Client: The binder covers a helical face of an MGMT family protein, along with the loops around it.

The target sequence is: MYINKPNTYENKRNAQRQRTISNSDKNSHSLASAVFLCVNQIPRGKVASYGDVARLAGSPRSARQVGRVLSQLPTGTKIPWHRVINARGELSFPKNSLKYKEQKQRLESEGVSFNNHKIPLRHFRWRGL

The starting minibinder is: SEEEEMRRKKRRVLKRLVVMADNGATLEEVKRYIEEQKEKNGFSEEYARERIDQMKDLLEVLELMRKRAQ

Folding the sequences together gives this model.
């Protein structure tokens, strides 16, 4: 059995130690804040992929972390996590789940259309600045 | 080009805003910074207003997450 989860915890401890030593160490939450700010820029009626958000947030290889960070948003947040989708134009939740239904309904209320469970990215993808 | 330079200025402002939020900047400090950068870089009033609204949302979320960690 491989139990190498301590490496993940040690990496967090090490990063936190380095950030605590520096006056800018509060930047240890930089990815989350950067992701939230980037996602909040996605206009109503547009979408971006996890990879698009990762690139705009300055961490282009961190698409999976973008998803994890967004999953930590509190209930009732104004941050429009529903506008973030996978690179295929699909929602990432199981199609019968409440989260899938909620995200789809929010996007449709903003004018985003679905064709066979995919959002036509040519029409709805926002590229950012 | 002028378009690329404007994009660079906007990216620099966004990076600074993230740092300010993580360091506990107030909304008033954020508004002041955005207004200064608008004048310095020639950003539109709409851009500045949008950035202020977005930062208000960010600061609220970060405060809620901080409270949950207590």
């Amino acid at each position: 059995m491989y139990i190498n989860k301590p490496n993940t915890y040690e990496n967090k401890r090490n990063a936190q130690r380095q950030r605590t030593i520096s006056n800018s160490d509060k930047n240890s939450h930089s990815l989350a804040s950067a992701v939230f700010l980037c996602v909040n820029q996605i206009p109503r009626g547009k979408v971006a992929s996890y990879g698009d958000v990762a690139r705009l947030a300055g961490s282009p290889r961190s698409a999976r972390q973008v998803g994890r960070v967004l999953s930590q948003l509190p209930t009732g947040t104004k941050i429009p996590w529903h506008r973030v989708i996978n690179a295929r134009g699909e929602l990432s939740f199981p199609k019968n789940s409440l989260k899938y239904k909620e995200q789809k309904q929010r996007l449709e209320s903003e004018g985003v259309s679905f064709n066979n469970h995919k959002i036509p990215l040519r029409h709805f993808r926002w590229r950012g600045l | 080009s002028e378009e690329e330079e404007m994009r660079r200025k906007k990216r620099r402002v966004l990076k600074r805003l993230v740092v300010m939020a993580d360091n506990g900047a107030t909304l008033e400090e954020v508004k002041r910074y955005i207004e200064e950068q608008k004048e310095k870089n020639g950003f539109s009033e709409e851009y500045a207003r949008e950035r202020i609204d977005q930062m208000k949302d960010l600061l609220e979320v970060l405060e809620l997450m901080r409270k949950r960690a207590q």

What lies against that face?

Consultant: The binder's first and third helices. Its L14, M55, L58, V61 and M65 cover a hydrophobic patch around the target's F36 and L37, while its D22, Q54 and D57 make hydrogen bonds nearby. Every structure and binding outcome here is a computed prediction, with no measurement behind it. We compare each candidate with the reference, the best design so far.

Client: What happens with L14->S + L62->D, in the first and third helices?

Consultant: The pair is predicted to be very harmful, leaving no reliable bound pose. L14 lies against the target's L37 and Q41, and L62 grazes its S33. Shrinking one leucine and charging the other probably spoils the hydrophobic face, though either could be responsible.

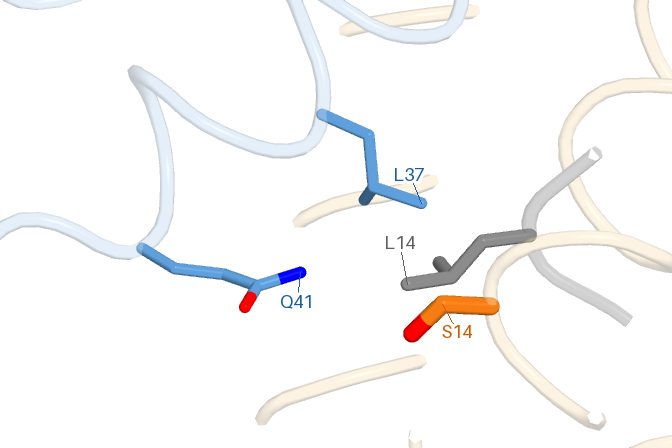
L14->S beside target L37 and Q41, with the old side chain gray, the new one orange and target residues blue. Throughout, dashed lines are the polar contacts of just the one model drawn; the discussion ignores those that don't recur across predictions.

Client: And D22->Q in the first helix + E60->Y in the third?

Consultant: The modelled interaction gets much weaker. D22 hydrogen-bonds to the target's S30 backbone and to S33; the longer, neutral glutamine keeps only the first bond. Y60 loses a faint contact with target K78, and the binder shifts.

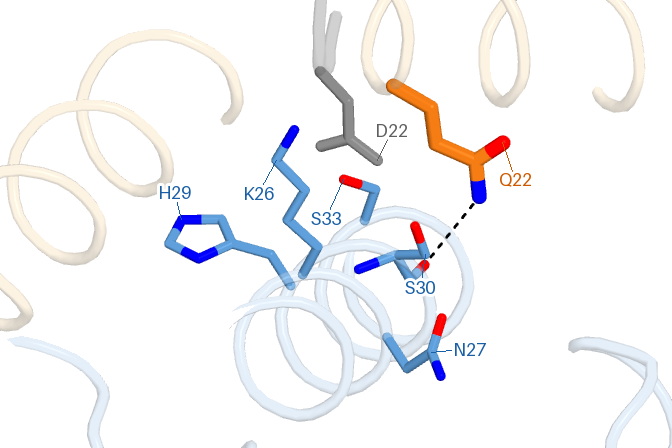
D22->Q near target H29, S30 and S33.

Client: How about D22->I + D57->N?

Consultant: This candidate is far less likely to bind, by the model, and has no dependable pose. Isoleucine's side chain cannot make D22's hydrogen bonds. D57, in the third helix, normally bonds to target N40, so both replacements disturb polar contacts.

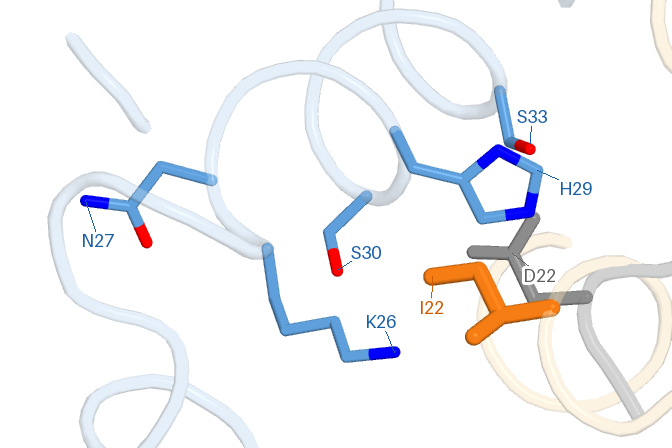
D22->I with target H29, S30 and S33.

Client: What about L14->M + N23->Y, both in the first helix?

Consultant: They are predicted to be harmless. Methionine keeps the packing against target L37 but loses Q41. In a shifted pose, Y23 hydrogen-bonds to the target's D25 and S28, without a net gain. The reference stays.

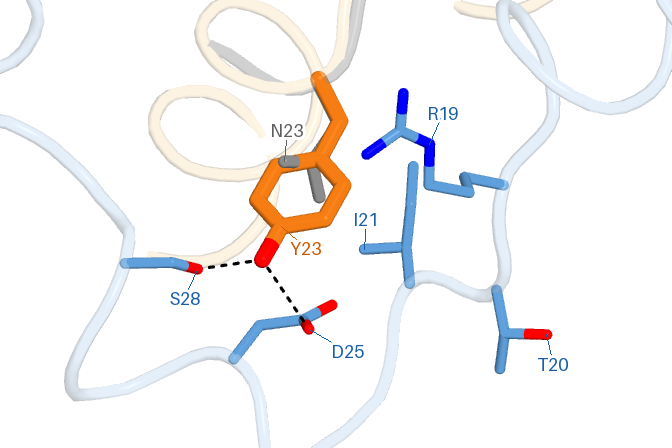
N23->Y near target D25 and S28, with the old binder overlaid on the new pose.

Client: What does D22->S + R68->M do?

Consultant: It is predicted to diminish binding sharply. Serine keeps the bond to target S33 but loses the one to the S30 backbone. M68, late in the third helix, gives up light contacts with target Q72 and P74. Every replacement of D22 accompanies a large predicted loss, suggesting that aspartate's length and charge suit this spot, although none occurs alone.

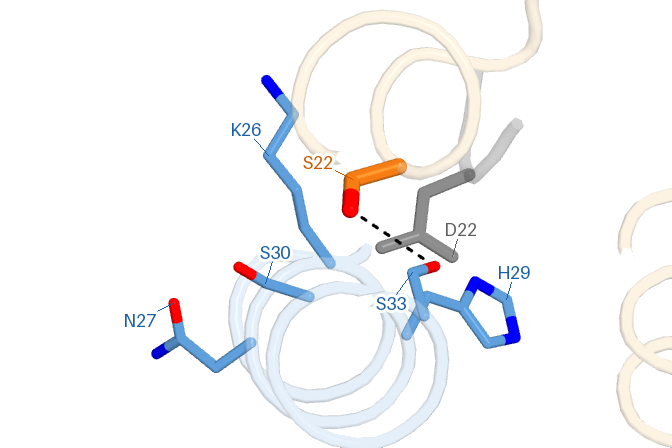
D22->S alongside target S30 and S33.

Client: How does R7->G + L58->M fare?

Consultant: The modelled interaction gets weaker. Glycine removes R7's packing against target L129 and may loosen the first helix. M58 stays on target F36 but trades S33 for L37 as the binder moves. Either could account for the loss.

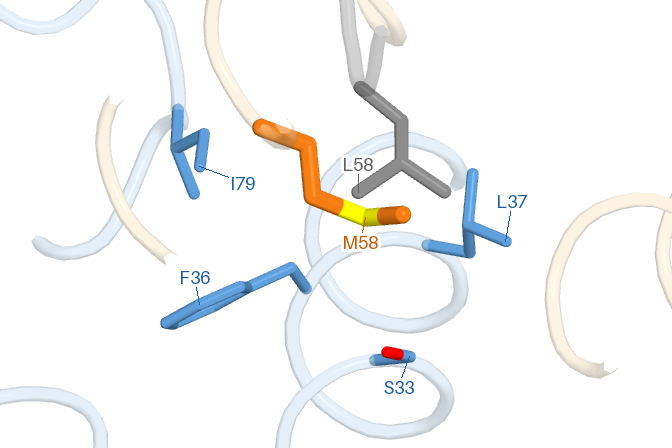
L58->M among target S33, F36 and L37.

Client: And D57->N + L64->Y, both in the third helix?

Consultant: Predicted binding is about unchanged, so the reference stays. N57 loses the bond to target N40 but still rests on K78, and Y64 meets target P74 as leucine does. The shifted pose also brings binder V61 against L73 and P74. Since asparagine is tolerated here, D22->I looks the likelier culprit in their earlier pairing.

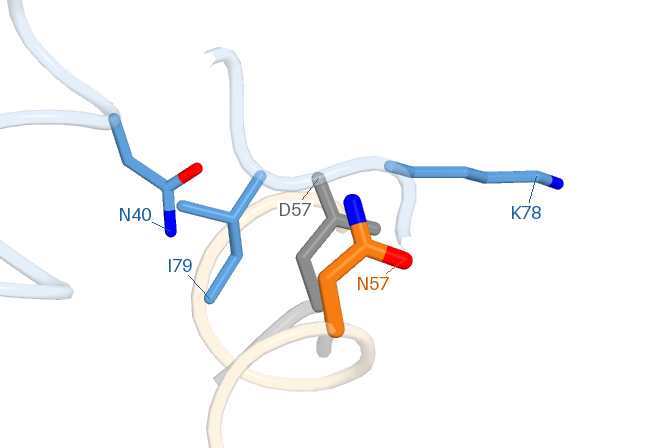
D57->N near target N40 and K78.

Client: What of V18->A in the first helix + G24->K in the following loop?

Consultant: The pair is predicted to boost binding, and it becomes the reference. V18 packs against the target's S33 and A34; alanine meets H29 and S33 instead. The binder resettles, with its V19 against target N27, S28 and H29, and its V61 off F36. A smaller side chain may permit that move, but K24, despite having no stable target contact, could contribute too.

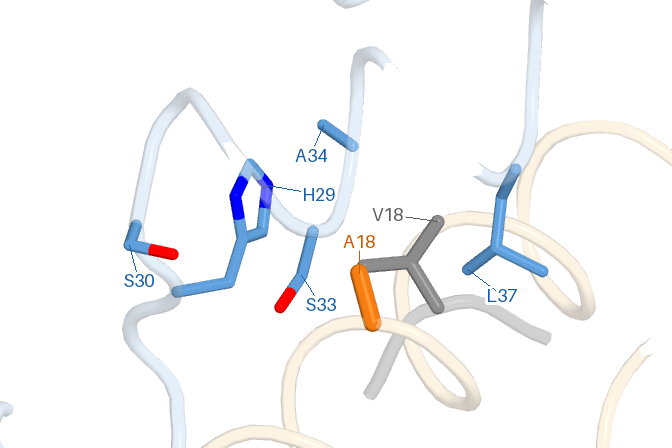
V18->A near target H29, S33 and A34.

Client: From there, R11->M + D57->F?

Consultant: That is predicted to be harmful. R11, in the first helix, hydrogen-bonds to the backbone of target L129, whereas methionine only packs there. F57 stays against target K78 but has no negative charge to complement the lysine. Both losses of polarity may matter.

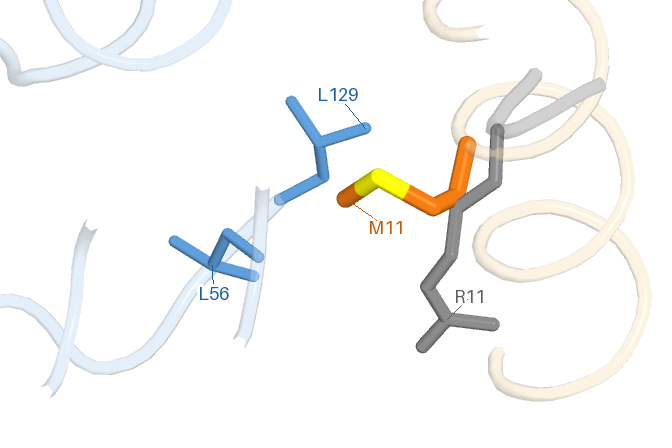
R11->M beside target L56 and L129.

Client: And R51->K + D57->E, along the third helix?

Consultant: This candidate is more likely to bind, by the model, and both replacements carry forward. K51 hydrogen-bonds to target Q41, which arginine only brushes. Glutamate reaches farther than aspartate, packing against target T77 and K78 and bonding to T77 and the K78 backbone. Binder V61 returns to F36, while A18 and V19 lose some contacts. The new bonds plausibly explain the gain, though their shares are unknown.

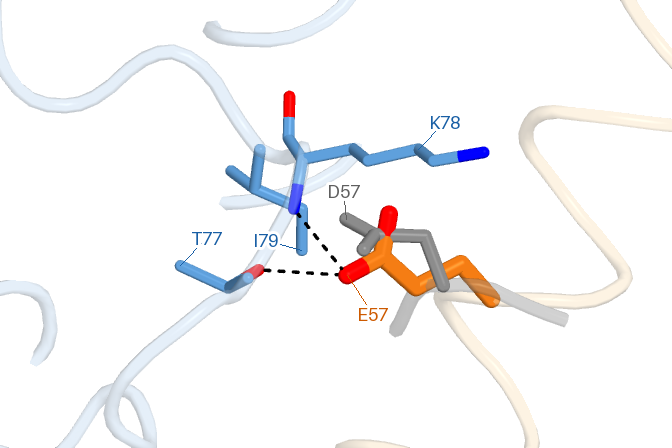
D57->E with target T77, K78 and I79.

Client: What happens with L17->K + V61->L?

Consultant: The modelled interaction gets far weaker, and no trustworthy pose emerges. V61 fits against the target's F36 and P74, where leucine may be too bulky. Lysine at 17 also puts a charge in the first helix near target L37. Either could disrupt the fit.

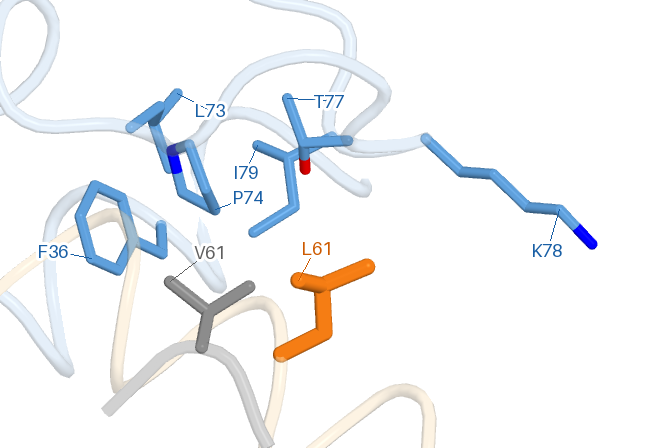
V61->L, overlaid on the reference pose, near target F36 and P74.

Client: How about R12->A + L64->V?

Consultant: They are predicted to be harmless, and the reference stands. Position 12 has no lasting target contact with either residue. Valine still packs against target P74, as leucine and tyrosine do, so position 64 seems tolerant of size.

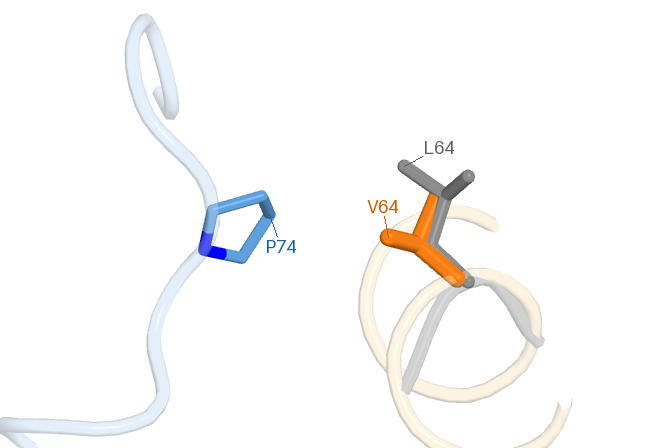
L64->V beside target P74, with the old binder overlaid on the new pose.

Client: And Q54->D + A69->I, in the third helix?

Consultant: They are predicted to diminish binding. Q54 packs against target N40 and hydrogen-bonds to both its backbone and Q41. The shorter aspartate keeps only the Q41 bond, and the pose shifts. Position 69 stays clear of the target, so lost reach at 54 is the likelier cause.

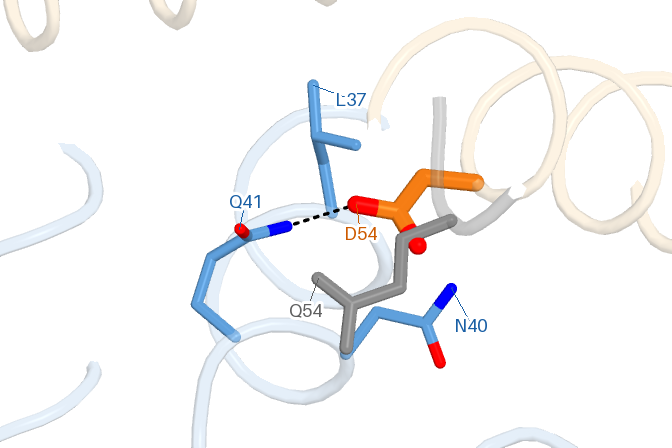
Q54->D near target L37, N40 and Q41.

Client: What does L17->Y + K51->Y do?

Consultant: It makes the design less likely to bind, by the model. Y17 only skims target L37, like leucine, while Y51 keeps the bond to target Q41 and adds packing. However, the binder shifts and its Q54 loses the N40 backbone bond. The rings may displace a better arrangement.

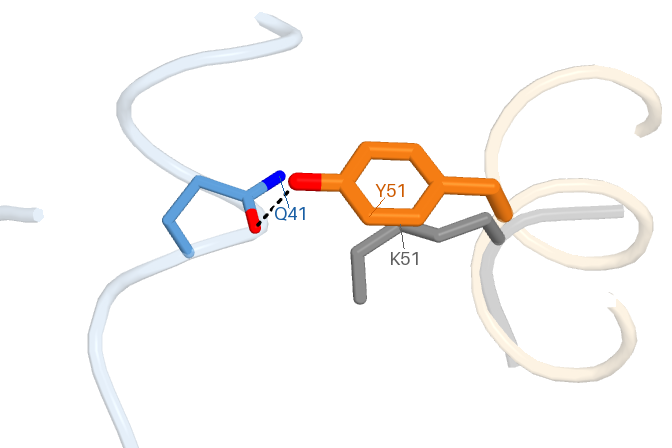
K51->Y beside target Q41.

Client: What about Q54->N + V61->T?

Consultant: The modelled interaction gets weaker. Asparagine retains the bond to target Q41 but, like aspartate, misses the N40 backbone. Threonine is valine's size but more polar, and it leaves target F36 for I79 while keeping P74. Both are plausible costs.

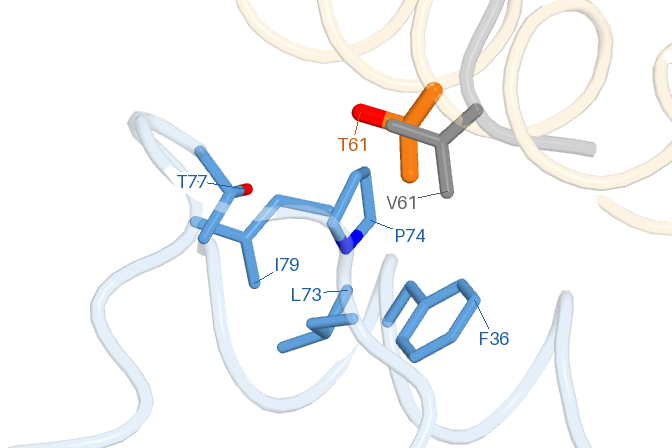
V61->T among target F36, P74 and I79.

Client: And R11->L + N23->K?

Consultant: The predicted effect is neutral, so neither is kept. Leucine packs against target L129 without bonding to its backbone, but binder R7 takes over that bond in a shifted pose. That may compensate in a way not seen with methionine. Position 23 makes no regular target contact before or after.

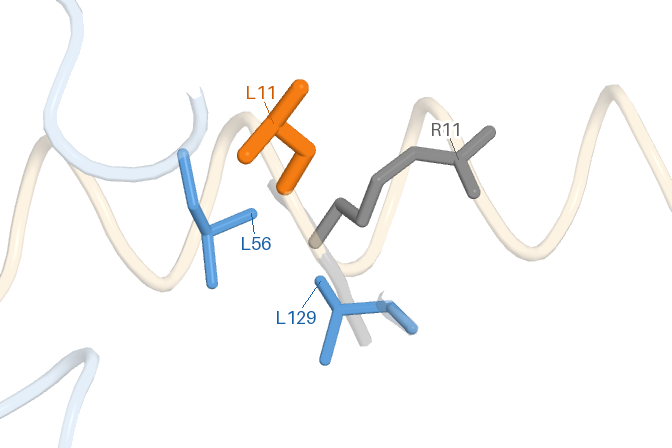
R11->L beside target L56 and L129.

Client: How does K10->R + A21->I fare in the first helix?

Consultant: It is predicted to be harmful. R10 loses lysine's faint contact with target L129, and I21 only grazes target S33, as alanine does. Those contacts explain little, but the binder moves, taking its R7 off L129 and its D22 off H29.

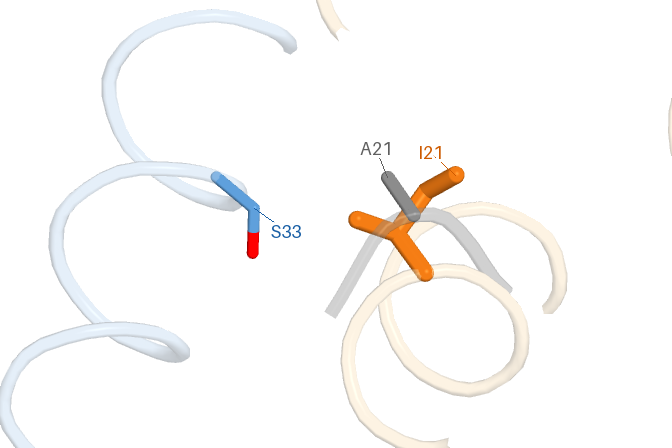
A21->I beside target S33.

Client: What about A18->V + N23->V?

Consultant: Predicted binding stays about level, and the reference holds. V18 packs against target S33, A34 and L37, which alanine now touches only lightly, while binder D22 loses its contact with H29. V23 has no settled target contact. Alanine at 18 therefore seems dispensable in this setting.

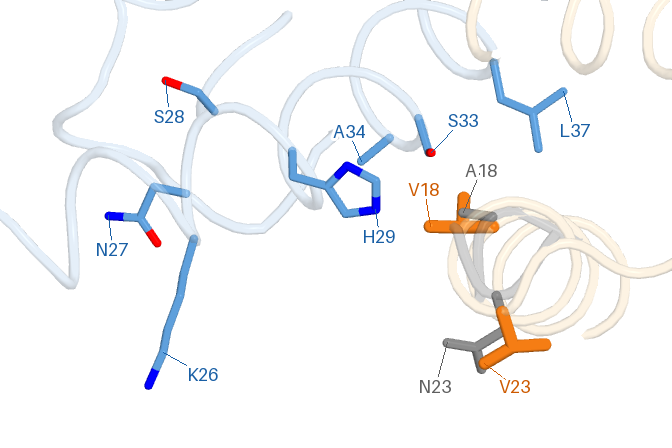
A18->V + N23->V near target S28, H29, S33, A34 and L37.

Client: And V19->F + E57->P?

Consultant: That candidate is less likely to bind, by the model. F19 barely meets target H29, much like valine. Proline loses glutamate's bonds to target T77 and K78 and may distort the third helix, making it the stronger suspect as the pose shifts.

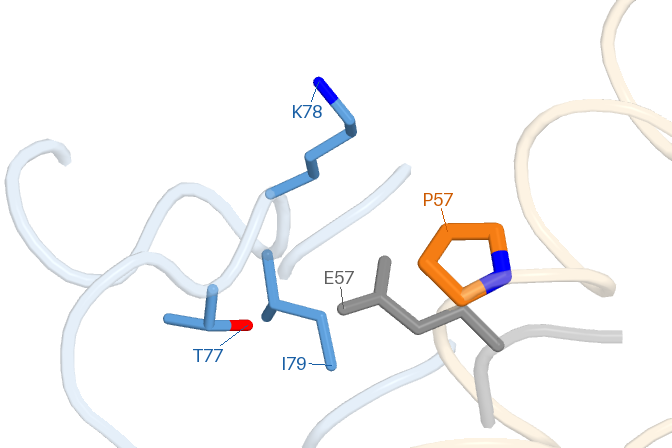
E57->P near target T77, K78 and I79.

Client: Which design comes out best?

Consultant: The one carrying V18->A + G24->K + R51->K + D57->E. It has a confidently modelled interface and is predicted to bind much better than the start.

Its sequence is: SEEEEMRRKKRRVLKRLAVMADNKATLEEVKRYIEEQKEKNGFSEEYAREKIDQMKELLEVLELMRKRAQ

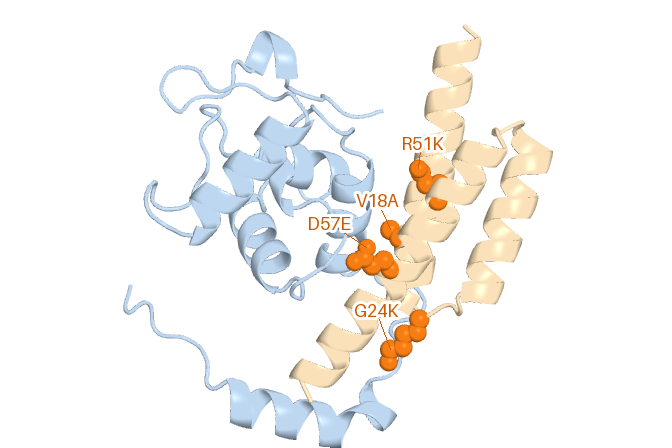
The final complex, with the target pale blue, the binder pale orange and side chains that differ from the start as orange spheres.

Client: So what does this target want from a binder?

Consultant: The predictions favor hydrophobic cover for the target's F36, L37 and P74, supplied by binder L14, M55, L58, V61, L62, L64 and M65. Position 61 appears to want something compact and nonpolar, while 64 accepts several sizes and 14 tolerates methionine.

Around that patch, they favor polar side chains with the right reach: aspartate at 22 for target S30, lysine at 51 for Q41, glutamine at 54 for N40 and Q41, glutamate at 57 for T77 and K78, and an arginine at 11 or 7 for the L129 backbone.

They argue against replacing D22, shortening Q54, putting proline or phenylalanine at 57, or adding polarity to the hydrophobic face. Because the replacements come in pairs, each of these preferences remains an inference.